Researcher: The target is 7,8-dihydroneopterin aldolase from Bacteroidales: MDTAISLEKMRFYAYHGVSEQERTVGNDYEVTLKVSAPVQGAMEDDSLYHTINYAELYELVKQEMEIPSCLIEHVAGRIVKRLRQEYPRITAIALKVTKIHPPISGEVESASFELFCQSPFEEIS

The starting minibinder is: SLAARVAAAKELIAEVFAEVVAEEVVVVEETVEEIERDLIEKAAKLLTFLTEKQQRRLVRSHFRHLTREHAEELAEARGGGRGGRRRR

Predicted structure:
């Protein structure tokens, strides 16, 4: 059985970016996370032990968003690394990190980095 | 000139501050004045390459973030289980 837990459109204010303006003034961000994992035990016996707690997933994402990176790709990488380390039952991860109204020469509503990865993951030595 | 653009950005920041204060529930006047002054001093030069529309949007977002953070700190300090453990 393929199952997933999703956190849609999580909003954060953060200071990622290469420019001094981005690191000082910050931007609004939107993060969407979907993790695949076997949670059949929780479907049967209503136990948090047998599922992934989406409040814990939210807090993991929040903590990483609070640490500035030059690149949104890098903060996404940190999120994936922690998810794999702390939730070994995860079999697939879909993550999208979006900077809202990026401060560039020109008008764009947003800029995003999006990834998908699935088991077998590359080995961590 | 750069000086003229910086002066315009400072005036814009003050305008947006007044708009946000009028639109949001703001808890402490002296703290809010410090937030405005800090943004003006550190950000006005950094915003000069953006259009006025971009500046207003970014400044509004930043002020809303800072005022919400401040409101959360006050609520936590007043409603928390450790009333005597306040920090600045």
């Amino acid at each position: 059985m393929d199952t997933a837990i999703s956190l849609e459109k999580m909003r954060f204010y953060a200071y990622h970016g290469v420019s001094e303006q981005e690191r000082t003034v910050g931007n609004d961000y939107e993060v969407t996370l979907k993790v695949s994992a076997p949670v059949q035990g929780a479907m049967e016996d209503d136990s948090l032990y047998h599922t992934i707690n989406y409040a814990e997933l939210y807090e993991l994402v929040k903590q990483e968003m609070e640490i500035p990176s030059c690149l949104i790709e890098h903060v996404a990488g940190r999120i994936v690394k922690r998810l794999r380390q702390e939730y070994p039952r995860i079999t697939a991860i879909a993550l999208k990190v979006t900077k809202i109204h990026p401060p560039i020469s020109g008008e764009v509503e947003s800029a995003s980095f999006e990834l998908f990865c699935q088991s077998p993951f590359e080995e961590i030595s | 000139s750069l000086a003229a653009r910086v002066a315009a950005a400072k005036e814009l920041i003050a305008e947006v501050f007044a708009e946000v204060v009028a639109e949001e529930v703001v808890v402490v006047e002296e703290t809010v004045e410090e937030i405005e002054r800090d943004l003006i001093e550190k950000a006005a030069k950094l915003l000069t390459f953006l259009t006025e529309k971009q500046q207003r949007r970014l400044v509004r977002s930043h002020f809303r973030h800072l005022t919400r953070e401040h409101a959360e700190e006050l609520a936590e300090a007043r409603g928390g289980g450790r009333g005597g453990r306040r920090r600045r």

Where do they meet?

Modeller: The binder's second helix lies against a helical stretch of the target, with L46 on target E20, Q21 and T24, and L47 and F49 on Q21. The binder's L50, in the following loop, rests on target P103. From the binder's third helix, Q54 hydrogen-bonds to the backbone of I104 and G106, R57 lies against H101 and forms a salt bridge with E107, and S61 hydrogen-bonds to D28. Further along, H62 meets target Y13, Y15 and V25, and H65 leans on Y13. Every structure and every gain, loss or tie described here is a computational estimate, not a measurement.

Researcher: Each trial modifies the best design so far, the parent. What happens with K42M, R57T and L58Y in the binder?

Modeller: The variant ranks lower and has no reliable pose. In the parent, K42 grazes target T24, and L58 lightly touches Q21 and V25 through N27. Threonine at 57 cannot keep the salt bridge to E107, and tyrosine at 58 needs more room than leucine. Either could hurt, but their effects cannot be separated from that of K42M.

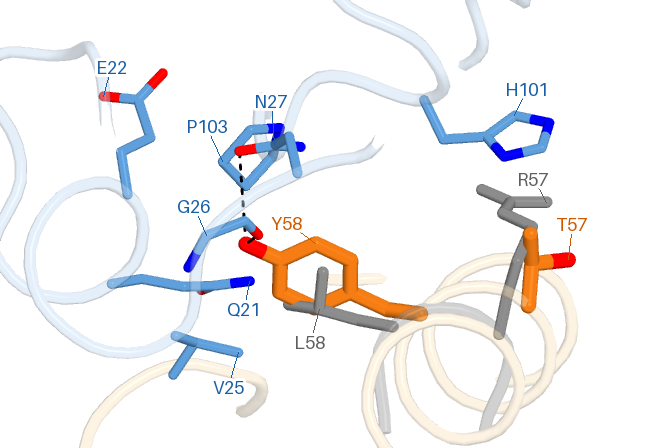
L58Y and R57T near target Q21, V25, H101 and P103, with old side chains gray, new ones orange and target residues blue, as in all the close-ups. These views use one predicted model apiece and draw its polar contacts as dashes; a bond that most other predictions lack is treated as absent in the text.

Researcher: What about K42L, L47Y and H62L?

Modeller: Predicted binding is greatly reduced, again without a dependable pose. Leucine at 62 cannot make the histidine's hydrogen bonds to target Y13 and the V25 backbone, and it has no ring to lay against Y15. That is one possible cause, alongside the lost charge near T24 and the bulkier residue beside Q21.

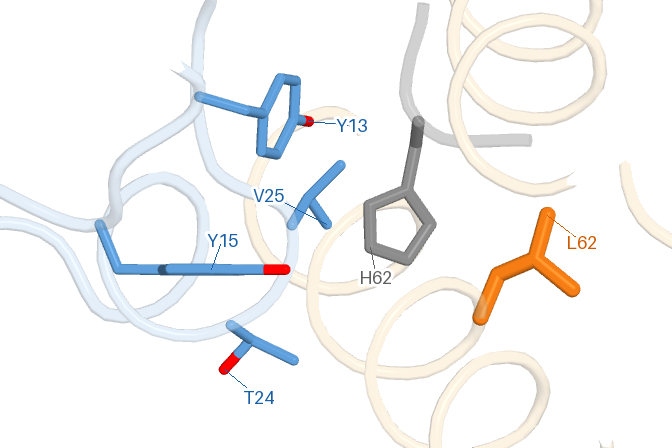
H62L near target Y13, Y15, T24 and V25, with the variant laid onto the parent's pose.

Researcher: And L46M, L47D and L58M?

Modeller: This combination is predicted to bind more weakly, and its placement is uncertain. Both L46 and L47 lie against target Q21 in the parent. Methionine is more flexible than leucine, and aspartate brings a negative charge to a helix that faces target E20. Any of the replacements could be responsible.

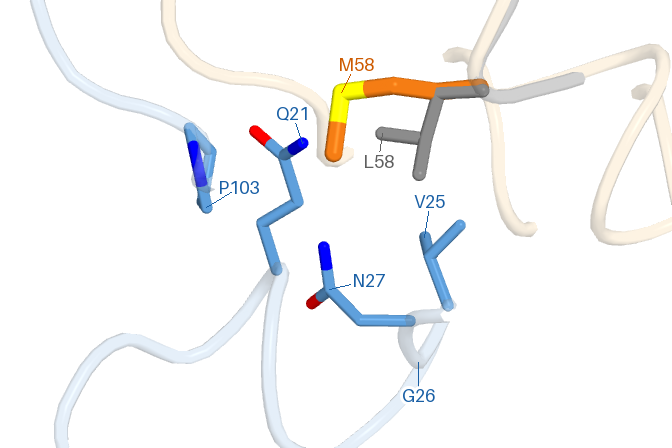
L58M near target Q21, V25, G26, N27 and P103.

Researcher: How do A22E, L58Q and H62Y fare?

Modeller: They rank higher and are carried forward together. Y62 gives up the histidine's hydrogen bonds but sets its larger ring against target Y13, Y15 and V25, a plausible match for that aromatic and nonpolar patch. Q58 keeps the leucine's light contacts and also brushes Y13 and H101, bringing an amide near polar groups such as target N27. Position 22, in the first helix, has no lasting target contact before or after. No single replacement can take the credit.

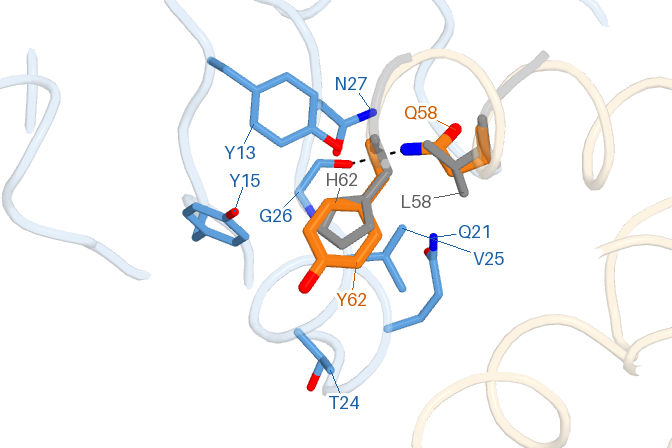
H62Y and L58Q near target Y13, Y15, Q21, V25 and N27.

Researcher: What does Q54K do to this parent?

Modeller: It is predicted to destabilize the complex. The glutamine hydrogen-bonds to the target backbone at I104 and G106. Lysine can donate hydrogen bonds too, but the variant has no trustworthy pose, so the contacts cannot show why it falls short here.

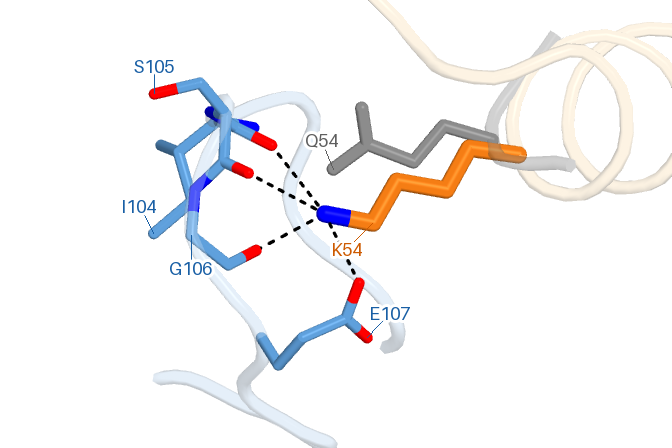
Q54K beside target I104, S105, G106 and E107.

Researcher: And L46Q?

Modeller: Predicted binding is reduced. Glutamine still lies against target E20 and Q21 but loses the leucine's contact with T24. Although those target residues are polar, their side chains offer carbon surfaces, which a branched nonpolar residue probably covers better than an amide does.

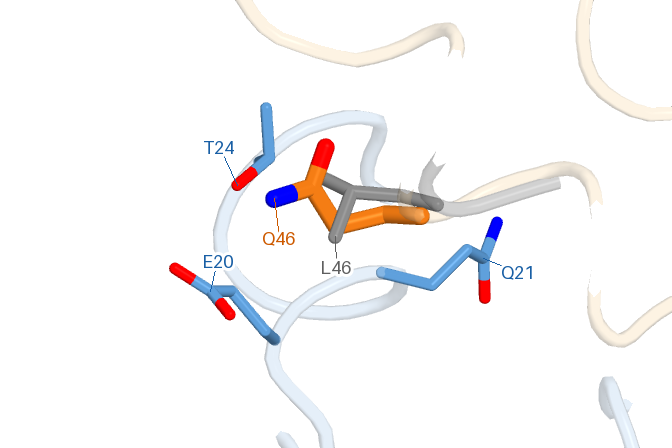
L46Q beside target E20, Q21 and T24.

Researcher: What about A7E, in the first helix?

Modeller: Predicted binding is essentially unchanged, so the parent stays. Neither residue makes sustained contact with the target, and the added charge appears to be tolerated at this position.

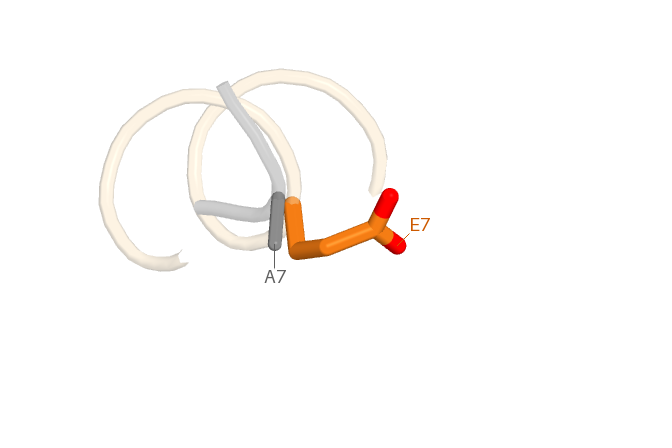
A7E, with no target residue close enough to be drawn.

Researcher: Take V27E and T31E together.

Modeller: The pair is predicted to stabilize the complex and joins the parent. Binder position 27 is in the loop before the second helix, and 31 is early in that helix. Neither engages the target before or after, so contacts do not explain the gain. Glutamate often suits the start of a helix, which suggests, without showing, a benefit to the binder's own fold.

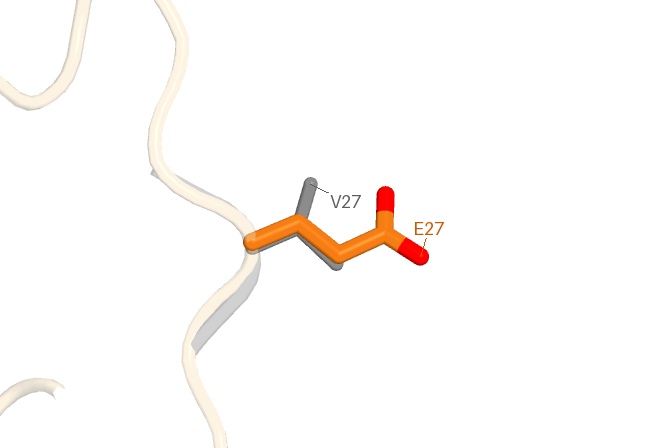
V27E, with no target residue near enough to appear.

Researcher: What comes of L46F, F49Y and H65E?

Modeller: That variant ranks far lower. F46 keeps target E20 and Q21 but loses T24, just as glutamine did, so nonpolar character alone may not replace leucine's shape. Position 49 has no persistent target contact in this parent or the variant. E65 still meets target Y13, though with a carboxylate in place of a ring. The loss cannot be assigned to one of them.

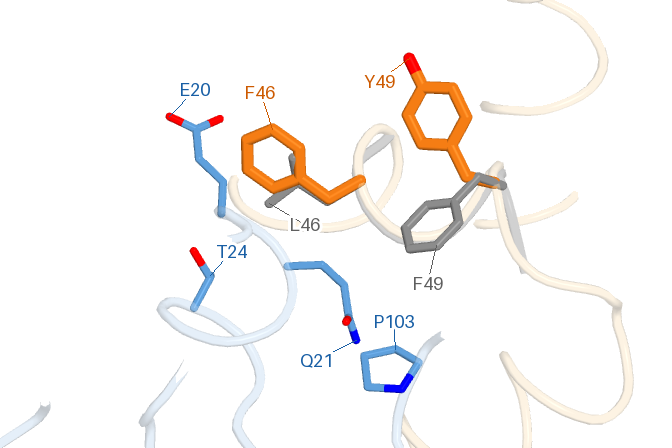
L46F and F49Y near target E20, Q21, T24 and P103.

Researcher: And K10E, in the first helix?

Modeller: It is predicted to bind much more weakly. Neither side chain holds a target contact, so the interface offers no explanation. Reversing the charge might upset the binder's own electrostatics, since it is already rich in glutamate, but that is conjecture.

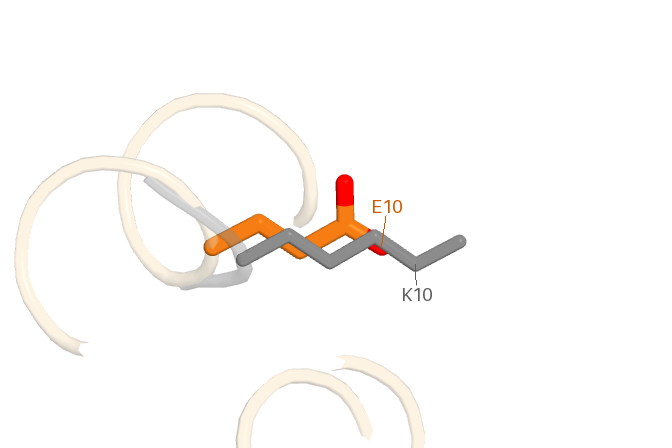
K10E, with no target residue within drawing range.

Researcher: What does L66A do, in the third helix?

Modeller: Predicted binding is improved, and the alanine is carried forward. The leucine only skims target Y15. Alanine loses that touch, and the binder's Y62 also stops resting on Y15. Lost contacts do not explain a gain by themselves, though a small, helix-favoring residue may let this helix settle more comfortably.

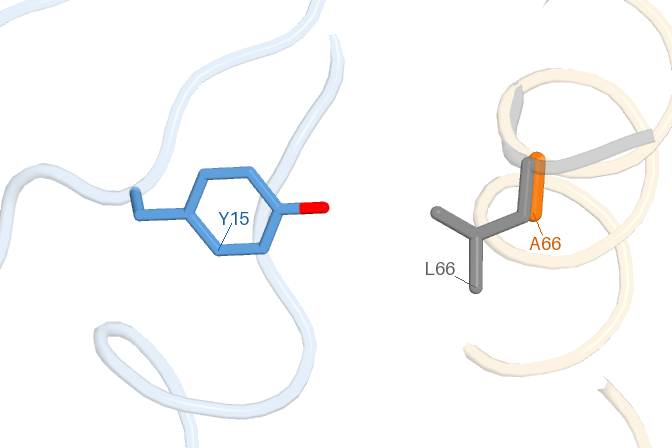
L66A near target Y15.

Researcher: And L74R, further along that helix?

Modeller: It is predicted to destabilize the complex substantially. Neither residue at 74 engages the target. Hydrogen bonds do appear elsewhere, from binder R57 to target H101, Q58 to the G26 backbone, and H65 to Y15, yet they do not rescue the design. Perhaps the leucine supports the binder's fold in a way that a charged residue cannot.

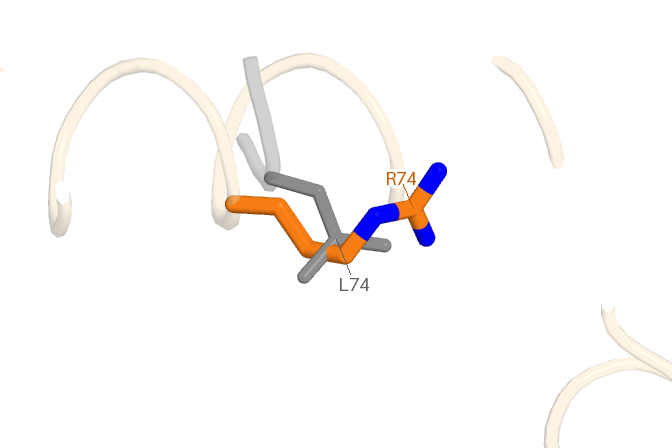
L74R, with no target residue close enough to be shown.

Researcher: What happens with Q54K on the current parent?

Modeller: It ranks about level and is not adopted. Here the glutamine bonds only to the backbone of target I104, while lysine reaches the backbone of I104, S105 and G106. An ammonium group suits backbone carbonyls, but the extra bonds bring no clear advantage. The same replacement lost ground earlier, so its effect seems to depend on the rest of the binder.

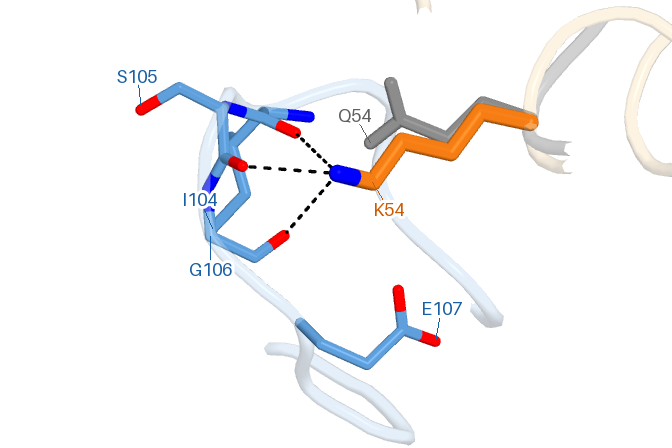
Q54K near the target loop from I104 to E107.

Researcher: How about A3K with A77G?

Modeller: Predicted binding hardly changes, and the parent stands. These positions, in the first and third helices, make no lasting target contact in either form. Glycine tends to loosen a helix, but near this helix's end any cost may be small.

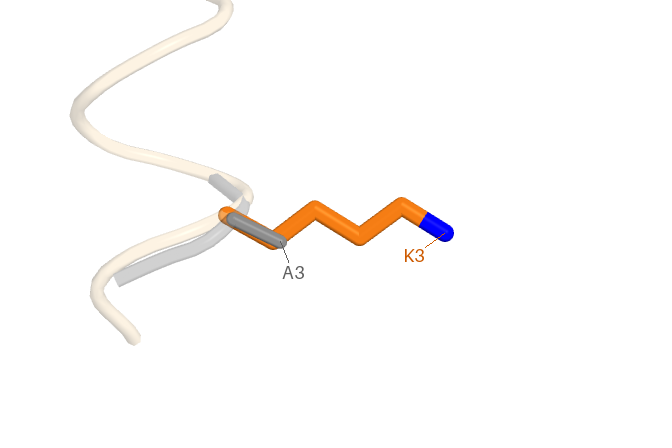
A3K, with no target residue near enough to be drawn.

Researcher: And L39V, in the second helix?

Modeller: The variant ranks lower. Leucine just reaches target V25, and the shorter valine does not. Valine is also less favorable in a helix, so lost reach, a less stable helix or both could account for the drop.

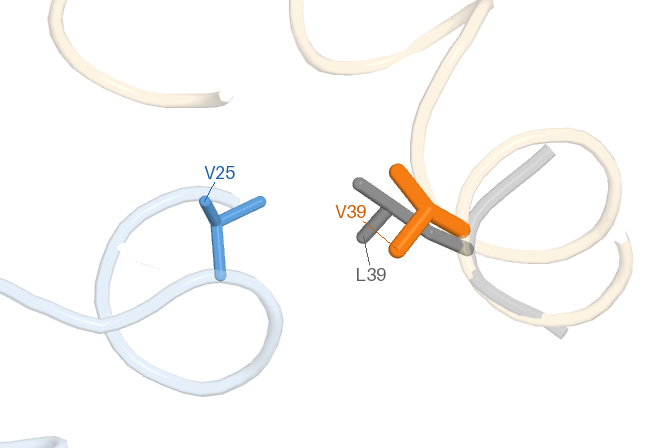
L39V near target V25.

Researcher: What about T51S, Q54K and G83H?

Modeller: Together they leave predicted binding about the same and are not kept. K54 again extends the glutamine's backbone bonding from target I104 to S105 and G106. Binder loop positions 51 and 83 have no settled target contact before or after. The result matches Q54K alone on this parent.

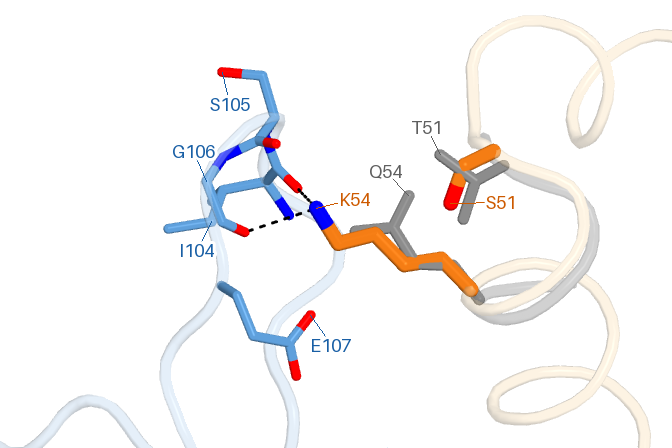
Q54K and T51S near target I104, S105, G106 and E107.

Researcher: Which design is best overall?

Modeller: The one carrying A22E, V27E, T31E, L58Q, H62Y and L66A. It ranks far higher than the start and has a confidently predicted interface. Its sequence is: SLAARVAAAKELIAEVFAEVVEEEVVEVEEEVEEIERDLIEKAAKLLTFLTEKQQRRQVRSYFRHATREHAEELAEARGGGRGGRRRR

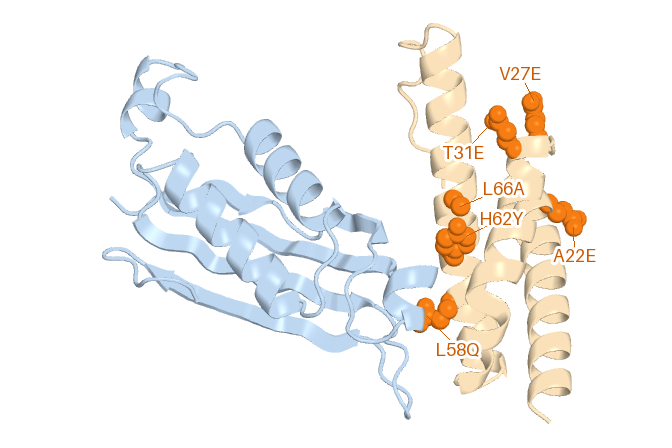
The whole final complex, with the target pale blue, the binder pale orange and the side chains that differ from the start as orange spheres.

Researcher: So what does this target want from a binder?

Modeller: The predictions favor nonpolar packing combined with well-placed polar groups. Against the target's helical stretch, they favor leucine at binder position 46, covering E20, Q21 and T24. Binder K42 also rests on T24, L50 bridges Q21 and P103, and leucine does better than valine at 39.

The best design's polar contacts come from Q54 to the target's I104 backbone, R57 to E107 while lying against H101, Q58 to N27 and the H101 backbone, and S61 to D28. Its aromatic contacts come from Y62 on target Y13 and V25, and H65 on Y13, with alanine favored next door at 66. Of these, S61 is never varied, and 57, 58, 62 and 65 change only in groups, so their individual preferences are less certain.

The predictions argue against glutamine at 46, and less directly phenylalanine, and give no reason to prefer lysine at 54. Away from the interface, they favor the glutamate pair at 27 and 31 but strongly disfavor K10E and L74R. Avoid assuming that a position without target contacts is free to change, or that extra hydrogen bonds will improve predicted binding.